# Substitutions in a nanobody against a Bacillota nuclease-domain protein

The target was the Phage-Barnase-EndoU-ColicinE5/D-RelE like nuclease 2 domain-containing protein from Bacillota.

Target sequence, possibly a single domain: MDILPKKKKESATDPYTTANTMAALEFDANDVCEELKAITVKDYAETMFDDRNAAAPPFFVFYRNIQTKDVYIKVKIRDKATGKVFCVSFHFVRYPKPSPLPYEG

Starting nanobody, numbered sequentially along the chain: QVQLVETGGGLVQTGGSLRLSCKASGRTDSIKSMGWFRQAPGKERDFVAKIILSSGSTTYADSVKGRFTISRDNASNMVYLLMNNLKPEDTAVYYCAAGSSTLAEAVDEDDFYYWGQGTQVTVSS

This is the structural model for those sequences.
Amino acid sequence: MDILPKKKKESATDPYTTANTMAALEFDANDVCEELKAITVKDYAETMFDDRNAAAPPFFVFYRNIQTKDVYIKVKIRDKATGKVFCVSFHFVRYPKPSPLPYEG
Amino acid sequence: QVQLVETGGGLVQTGGSLRLSCKASGRTDSIKSMGWFRQAPGKERDFVAKIILSSGSTTYADSVKGRFTISRDNASNMVYLLMNNLKPEDTAVYYCAAGSSTLAEAVDEDDFYYWGQGTQVTVSS
Repeated sequence: MDILPKKKKESATDPYTTANTMAALEFDANDVCEELKAITVKDYAETMFDDRNAAAPPFFVFYRNIQTKDVYIKVKIRDKATGKVFCVSFHFVRYPKPSPLPYEG
Repeated sequence: QVQLVETGGGLVQTGGSLRLSCKASGRTDSIKSMGWFRQAPGKERDFVAKIILSSGSTTYADSVKGRFTISRDNASNMVYLLMNNLKPEDTAVYYCAAGSSTLAEAVDEDDFYYWGQGTQVTVSS
């Protein structure tokens, strides 16, 4: 699992970034990996296709409650054969998550 | 690729109205939603409004509900933001955004792939 850096500038104090979310949770990359492994279908929000590159794998979006806070999780398949992923986003939600999620109940 | 161009920004007095337009060009079939965000000086970019292009379903930030209306014209690839009863706190650069989400309530900035250059709205007291 790889955590992709943002290419645009992010505020050092903005809690709704991957870096600051991980810092607030006291998570390293292994902790994020364990959360990704714990994802179930109930956490799924949607699949989004990146039309900037039609050959690229889609993005998968999930929401999980971690330490009493909702976290937006966005991943992209790195290797279908091994199931390895890029974690594109892992951050506290600035806005309430969609409710209900498609399979939550 | 998709390019988004905003027009309609300007200077307006408190209580006034303004209509922003966003034209999408080079659009692909994967664009399913469009919306507006805004950024005031020294602040992070905030969600304003979103519309699902196929259904017309809309979502608004609480701070603009009842004052702002988002609409679309799919034939012209246009999305509009009608802003009524403007207040000084509405002063910001307004960005049009587009993505492939079909969940109306999914308003995270990371749900949007394309962004316009922005148009300035200034509301004087």

All structures and binding outcomes described here were computed predictions, not measurements.

## L103H

The L103H variant was predicted to bind more loosely than the starting design, which remained the template, the best design so far. In the binder's CDR3, L103 had rested against target A45 and E46. With histidine, the binder could not be placed reliably, which suggested that a polar ring was a poor substitute for leucine's hydrophobic side chain.

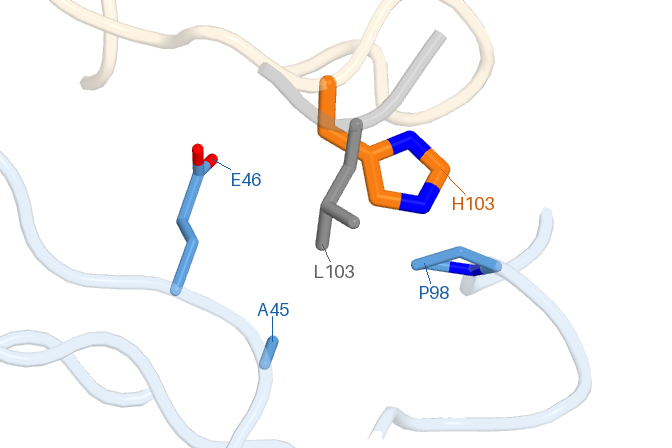
L103H beside target A45, E46 and P98, with the old side chain gray, the new one orange and target residues blue. Only one of the repeated predictions is pictured each time, with dashes for its possible hydrogen bonds; the text counts only contacts that most of the models share.

## S101L/T102V/D111R

Had S101L/T102V/D111R been adopted, the predicted hold on the target would have been far weaker. Binder S101 and the T102 backbone had hydrogen-bonded to target E46, while binder D111 lay near that same carboxylate and bonded to target Y72. Arginine might have relieved the charge repulsion, but no dependable binding arrangement emerged, and the individual effects could not be separated.

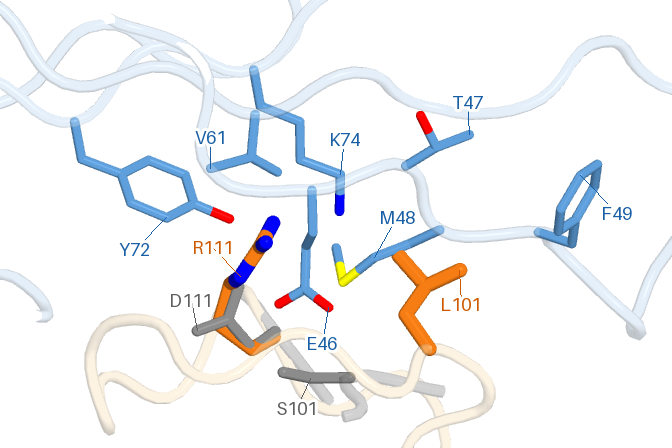
D111R and S101L laid onto the template's pose, near target E46, M48, Y72 and K74.

## D29S/I31T/S57R

When D29S/I31T/S57R was applied, predicted binding rose sharply, and this variant became the template. Of these CDR1 and CDR2 residues, only I31 had even grazed the target, at D51, and none of the replacements made a lasting contact.

Instead, the binder repositioned. Its framework E44 left the like-charged target D14 for target K8, and binder D46 formed a salt bridge with that lysine. Binder T59 settled against target Y95, which lost its hydrogen bond to the binder's F47 backbone. Better charge pairing plausibly helped, although the contacts did not reveal which substitution caused the move.

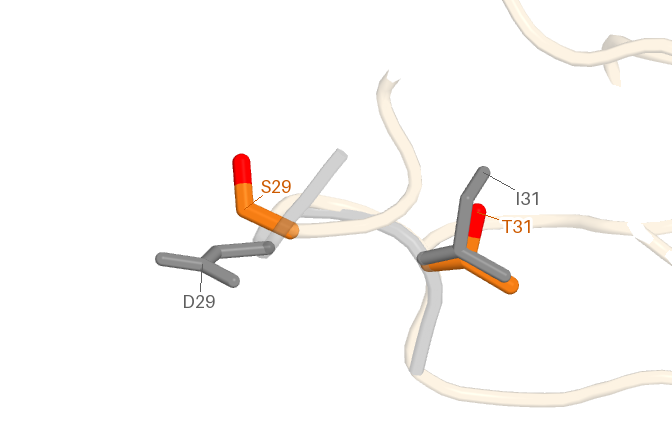
D29S and I31T, with the old binder laid onto the new pose and no target residue close enough to draw.

## S30R/E105D/Y114Q

Versus the template, S30R/E105D/Y114Q was modelled as a worse binder. Binder E105 had nestled among target Y72, H91, V93 and R94, hydrogen-bonding to the backbone of R94 and Y95; the shorter aspartate met only target P98. Binder R30 bonded to target D51 through its backbone but brought positive charge near target R52, and Q114 lost the tyrosine's contacts with both. The pose also shifted, returning binder E44 to target D14.

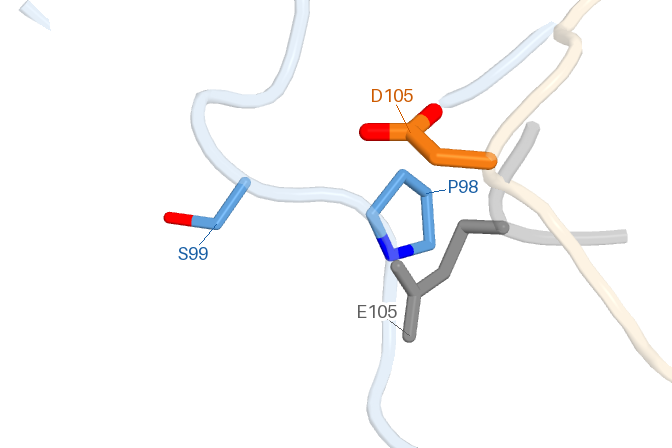
E105D near target P98 and S99, with the old binder laid onto the new pose.

## K32N

The K32N substitution severely compromised predicted affinity. Neither residue at this CDR1 position touched the target consistently, yet the binder moved, breaking its D46 salt bridge to target K8 and putting its E44 beside target D14. The lysine may have supported the loop conformation or charge balance, but no direct contact explained its importance.

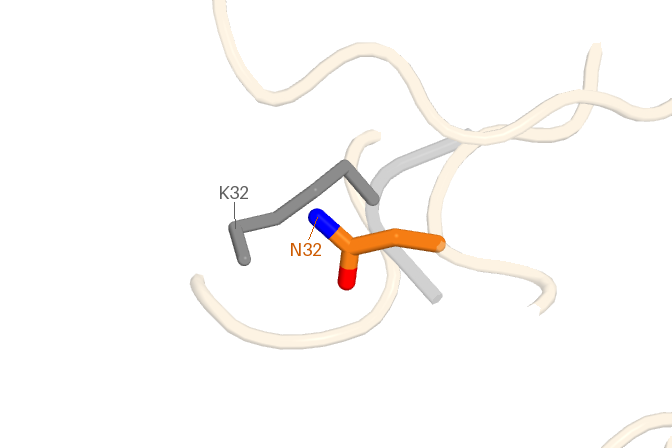
K32N, with no target residue near enough to be shown.

## T59I

The T59I variant came out as a likely tighter binder in the prediction and became the template. Both side chains at this CDR2 position lay against target Y95. Replacing threonine's hydroxyl with more hydrocarbon presumably suited the aromatic ring, without any new partner being recruited.

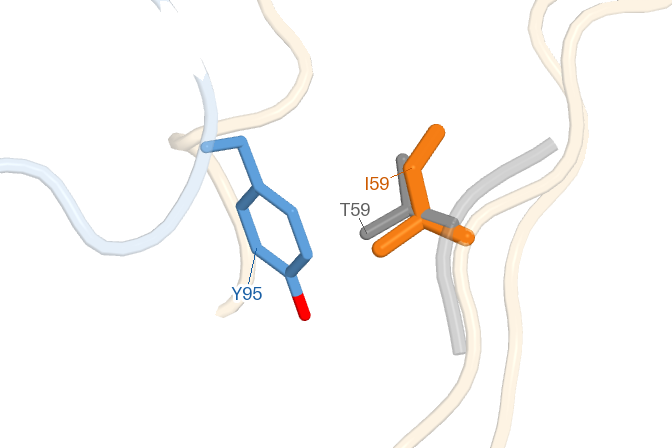
T59I beside target Y95.

## V107F/D111L/Y114Q

With V107F/D111L/Y114Q adopted, the target would have been held far more weakly, according to the prediction. Binder F107 made fuller contact with target Y95, and L111 lay against target M48, F59 and K74. However, the binder lost its D111 salt bridge to target K74 and its Y114 hydrogen bond to target D51. The extra hydrophobic contact apparently failed to compensate, even with binder D108 taking up K74.

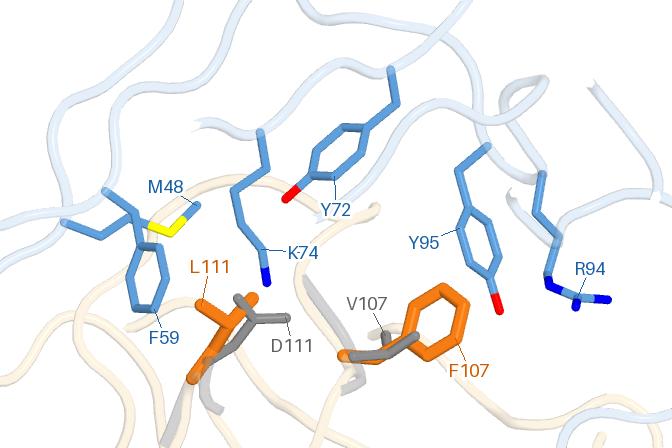
D111L and V107F among target M48, F59, K74 and Y95.

## S101F

Once S101F was applied to the binder, computed binding went down. The serine had hydrogen-bonded to target E46 while touching M48. Phenylalanine touched both and reached target V61, but could not form that bond, and neighbouring binder S100 lost its own bond to the target F49 backbone. A small hydrogen-bond donor seemed more useful here than a larger surface.

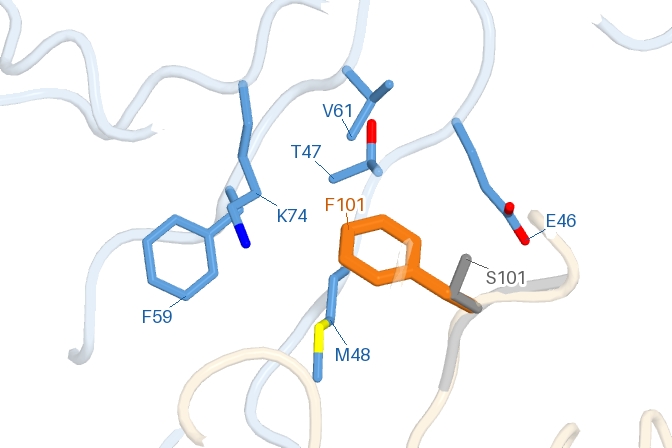
S101F near target E46, M48 and V61.

## E105P

Compared with the template, E105P was predicted to bind far worse. Proline touched target Y95 and P98 but gave up the glutamate's hydrogen bonds to the target R94 and Y95 backbone. Binder A104 also lost contact with target Y95. A carboxylate can accept bonds from backbone amides, which proline's ring cannot, and the ring may also have distorted CDR3.

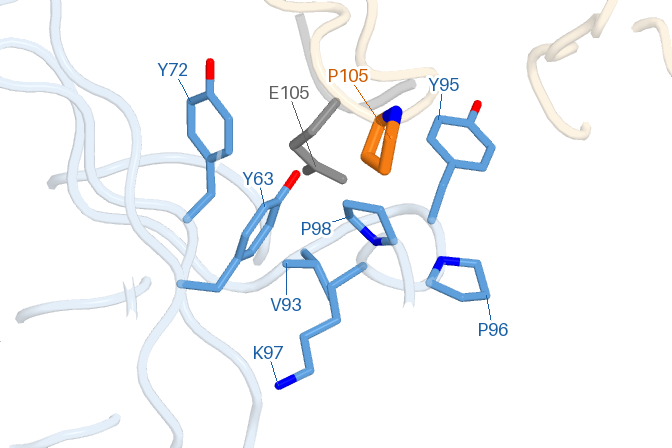
E105P near target Y72, V93, Y95 and P98.

## E105A/D111W/Y113S

The E105A/D111W/Y113S substitutions greatly reduced modelled affinity. Binder A105 retained only target Y72, and W111 traded the salt bridge with target K74 for contact with V61. Binder Y113 had lain across target F49, D50 and R52, whereas serine engaged only D51. With several anchoring interactions removed together, no single substitution could be blamed.

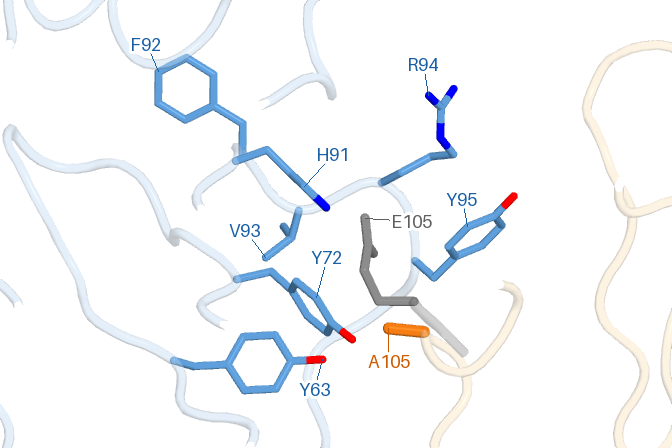
E105A among target Y72, H91, R94 and Y95.

## R57S/E105D/Y113D

The prediction for R57S/E105D/Y113D was much looser binding than the template's. Binder R57 had only brushed target P96, and D105 preserved the bonds to the target R94 and Y95 backbone, though with less packing. At binder position 113, an aromatic ring gave way to a negative charge beside target D50. That repulsion was a plausible contributor, but it was not tested alone.

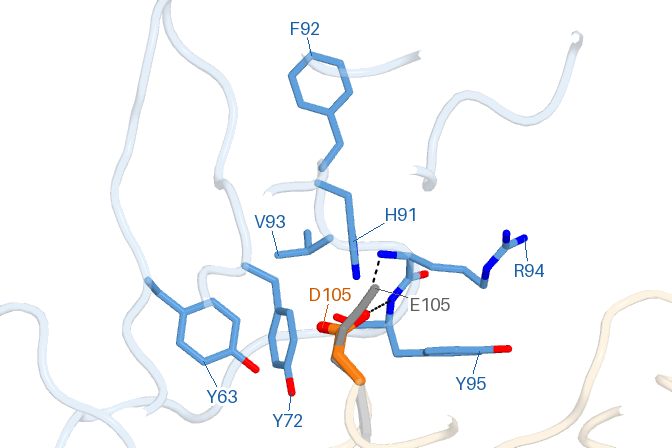
E105D beside target Y72, V93, R94 and Y95.

## R57S/I59T/V107T

Adopting R57S/I59T/V107T was expected to tighten the hold on the target, and it became the template. Binder positions 57 and 59 thereby returned to their starting residues. S57 made no persistent contact, T59 still rested on target Y95, and T107 skimmed that ring as valine had.

Nearby, binder D108 gained a salt bridge to target K74, perhaps through a small CDR3 adjustment. That bridge had also appeared in weaker variants, so it could not explain the gain by itself. Evidently neither R57 nor I59 was essential in this combination.

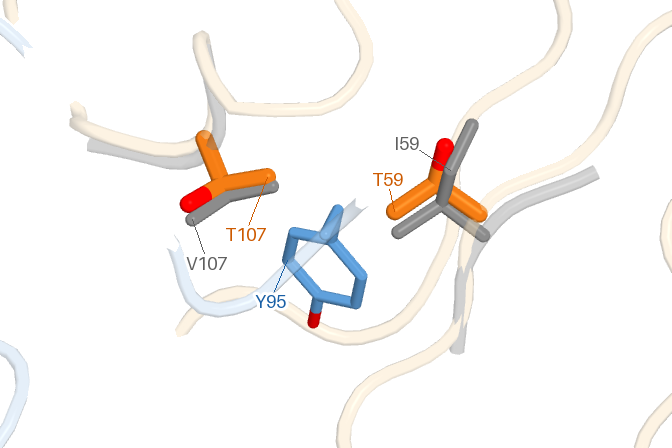
I59T and V107T beside target Y95.

## A104G/E105P/A106G

When A104G/E105P/A106G was introduced, predicted binding fell steeply, and the complex had no reliable geometry. Binder A104 had leaned on target Y95, E105 had bonded to the target R94 and Y95 backbone, and A106 had lightly touched target M48 and Y72. Proline alone had already been costly in an earlier template, and the flanking glycines may have loosened the loop further.

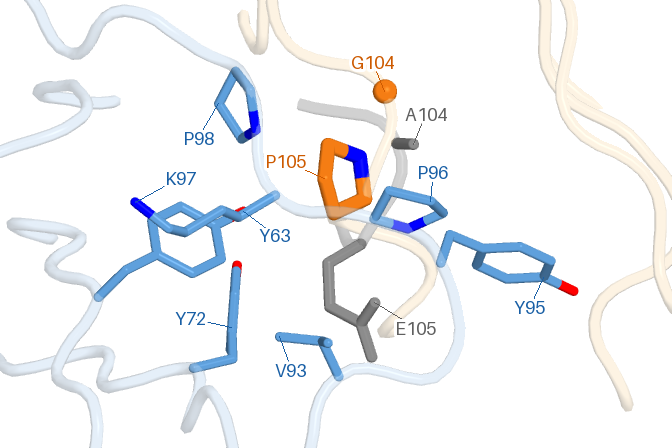
E105P and A104G near target Y72, V93, Y95 and P98.

## L103I/D108Y/Y114N

Against the template, L103I/D108Y/Y114N was computed to bind far worse. Binder I103 kept most of leucine's partners but no longer reached target V61. Binder Y108 exchanged salt bridges with target K6 and K74 for contact with H91 and a bond to the Y16 backbone, while binder N114 lost target D51. Side-chain shape, charge pairing and hydrogen bonding could all have contributed.

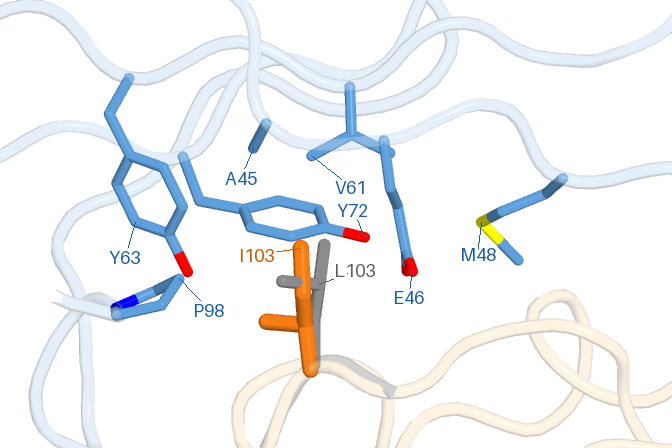
L103I among target A45, E46, V61, Y63 and P98.

## E105D

The E105D substitution, on its own, lowered predicted affinity. Aspartate maintained the bonds to the target R94 and Y95 backbone and added one to target Y63, but no longer packed against H91 or R94. Since the charge was unchanged, glutamate's extra methylene probably provided a better fit.

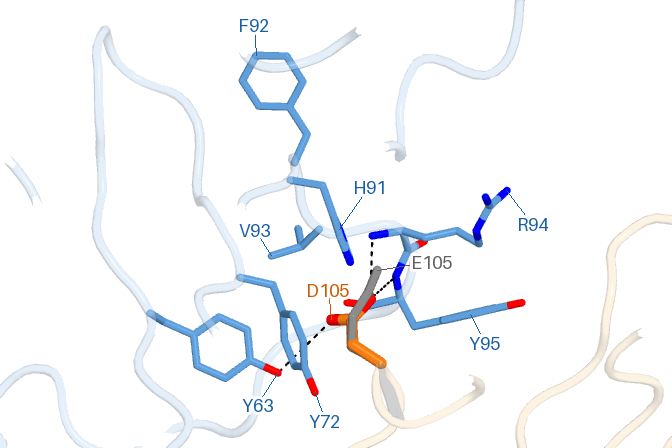
E105D with target Y63, Y72, H91, R94 and Y95.

## S101L/D108E/Y113R

The S101L/D108E/Y113R variant was modelled as a far looser binder. Binder E108 kept the bridges to target K6 and K74, and R113 formed one with target D50. However, R113 lacked the tyrosine's contacts with target F49 and R52, and binder L101 could not hydrogen-bond to target E46. Complementary charge apparently did not make up for the combined losses.

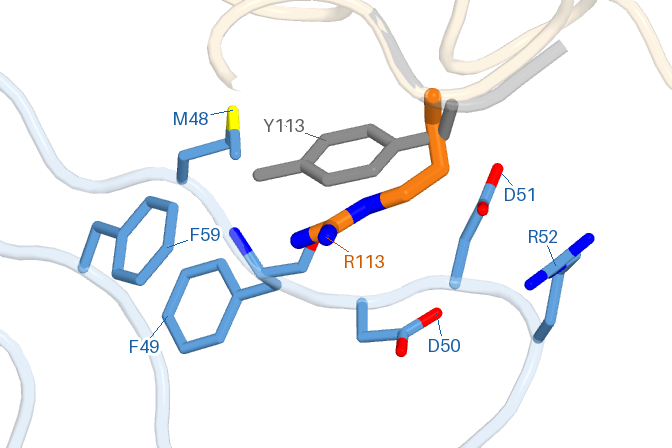
Y113R near target F49, D50 and R52.

## A104L

Had A104L been kept, the predicted grip on the target would have been weaker. Leucine lay against target Y95 as alanine had, and binder T59 gained a hydrogen bond to that tyrosine, but binder L103 lost contact with target A45. The added bulk may have nudged its neighbour out of place.

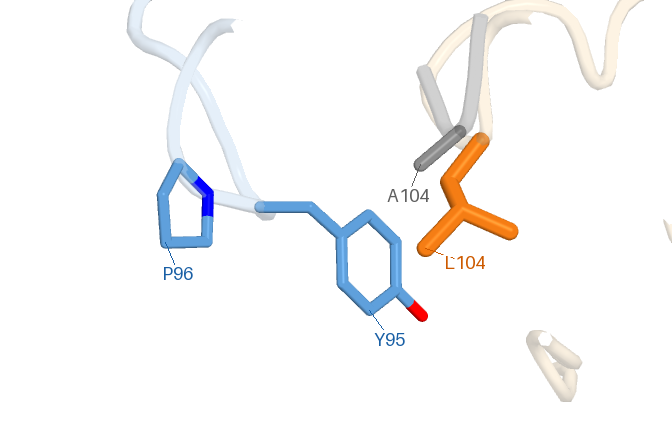
A104L beside target Y95 and P96.

## E105R/Y113F/Y114H

With E105R/Y113F/Y114H applied, computed binding dropped sharply. Binder F113 still lay against target D50 and R52, and H114 retained a hydrogen bond to target D51. Binder R105, however, lost the glutamate's whole network and merely grazed target P98, while the pose shifted to bring binder E44 near target D14. The charge reversal was the likeliest cause, though it was not isolated.

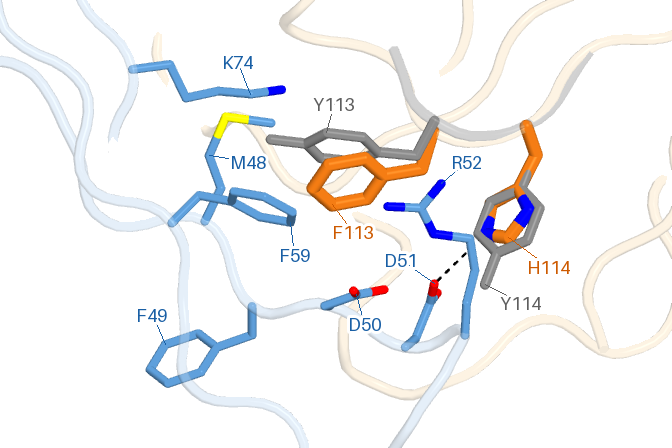
Y113F and Y114H near target D50, D51, R52 and F59, with the old binder laid onto the new pose.

## S101R/T102I/D111V

Relative to the template, S101R/T102I/D111V was predicted to bind far worse. Binder S101 and the T102 backbone had bonded to target E46, and binder D111 had paired with target K74. The variant could not be positioned with confidence, so crowding near E46 and loss of the salt bridge remained only possible explanations.

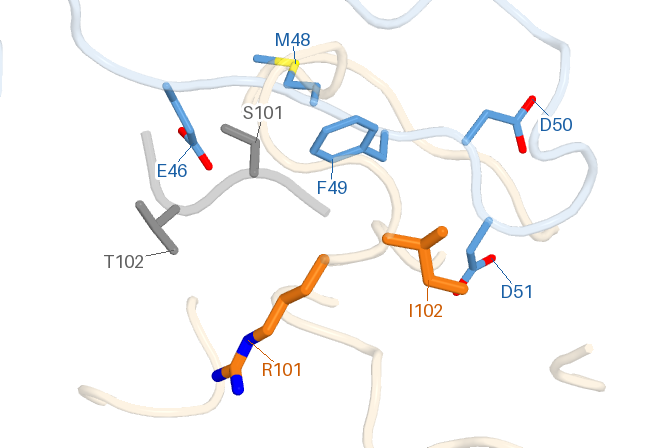
T102I and S101R laid onto the template's pose, near target E46, M48 and F49.

## The design carrying D29S/I31T/V107T

The best design overall came from the R57S/I59T/V107T variant. After those reversions, it differed from the start only by D29S/I31T/V107T, yet it was predicted to bind far better, with a confidently modelled interface.

Final sequence: QVQLVETGGGLVQTGGSLRLSCKASGRTSSTKSMGWFRQAPGKERDFVAKIILSSGSTTYADSVKGRFTISRDNASNMVYLLMNNLKPEDTAVYYCAAGSSTLAEATDEDDFYYWGQGTQVTVSS

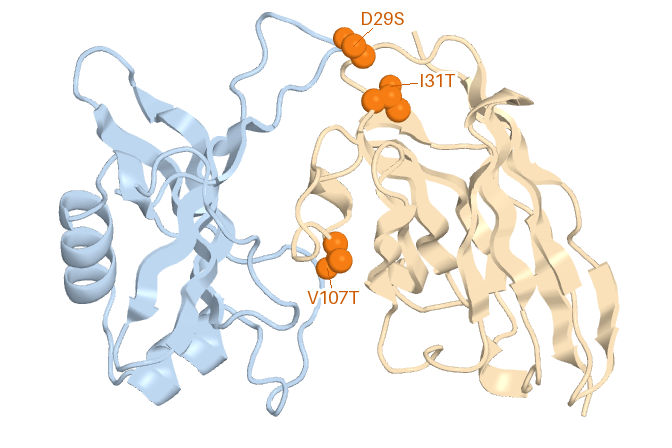
The whole final complex, with the target pale blue, the binder pale orange and the D29S/I31T/V107T side chains as orange spheres.

## What the predictions favored

The binder's CDR3 carried most of the interface, and single substitutions gave the clearest preferences. The predictions favored a small hydrogen-bond donor at 101 for target E46, leucine at 103 for the surface around target A45, V61, Y63 and P98, and a compact alanine at 104 against target Y95. At 105 they favored glutamate, which bonded to the target R94 and Y95 backbone and outperformed even aspartate.

Combined substitutions suggested, less directly, keeping acidic residues at binder 108 and 111, which joined binder D110 around target K74, and tyrosines at 113 and 114 along the target loop from F49 to R52. Outside CDR3, binder T28 and S30 bonded to target D51, while framework D46 and D62 paired with target K8 and R94, respectively. Binder position 59 accommodated threonine or isoleucine against target Y95, with isoleucine preferred in the direct comparison.

The predictions disfavored bulk at binder 101 or 104, histidine at 103, proline at 105, asparagine in place of K32, and poses that put binder E44 beside target D14. Overall, they favored preserving the main CDR3 contacts and adjusting their surroundings, since all the retained substitutions lay at positions with little or no target contact.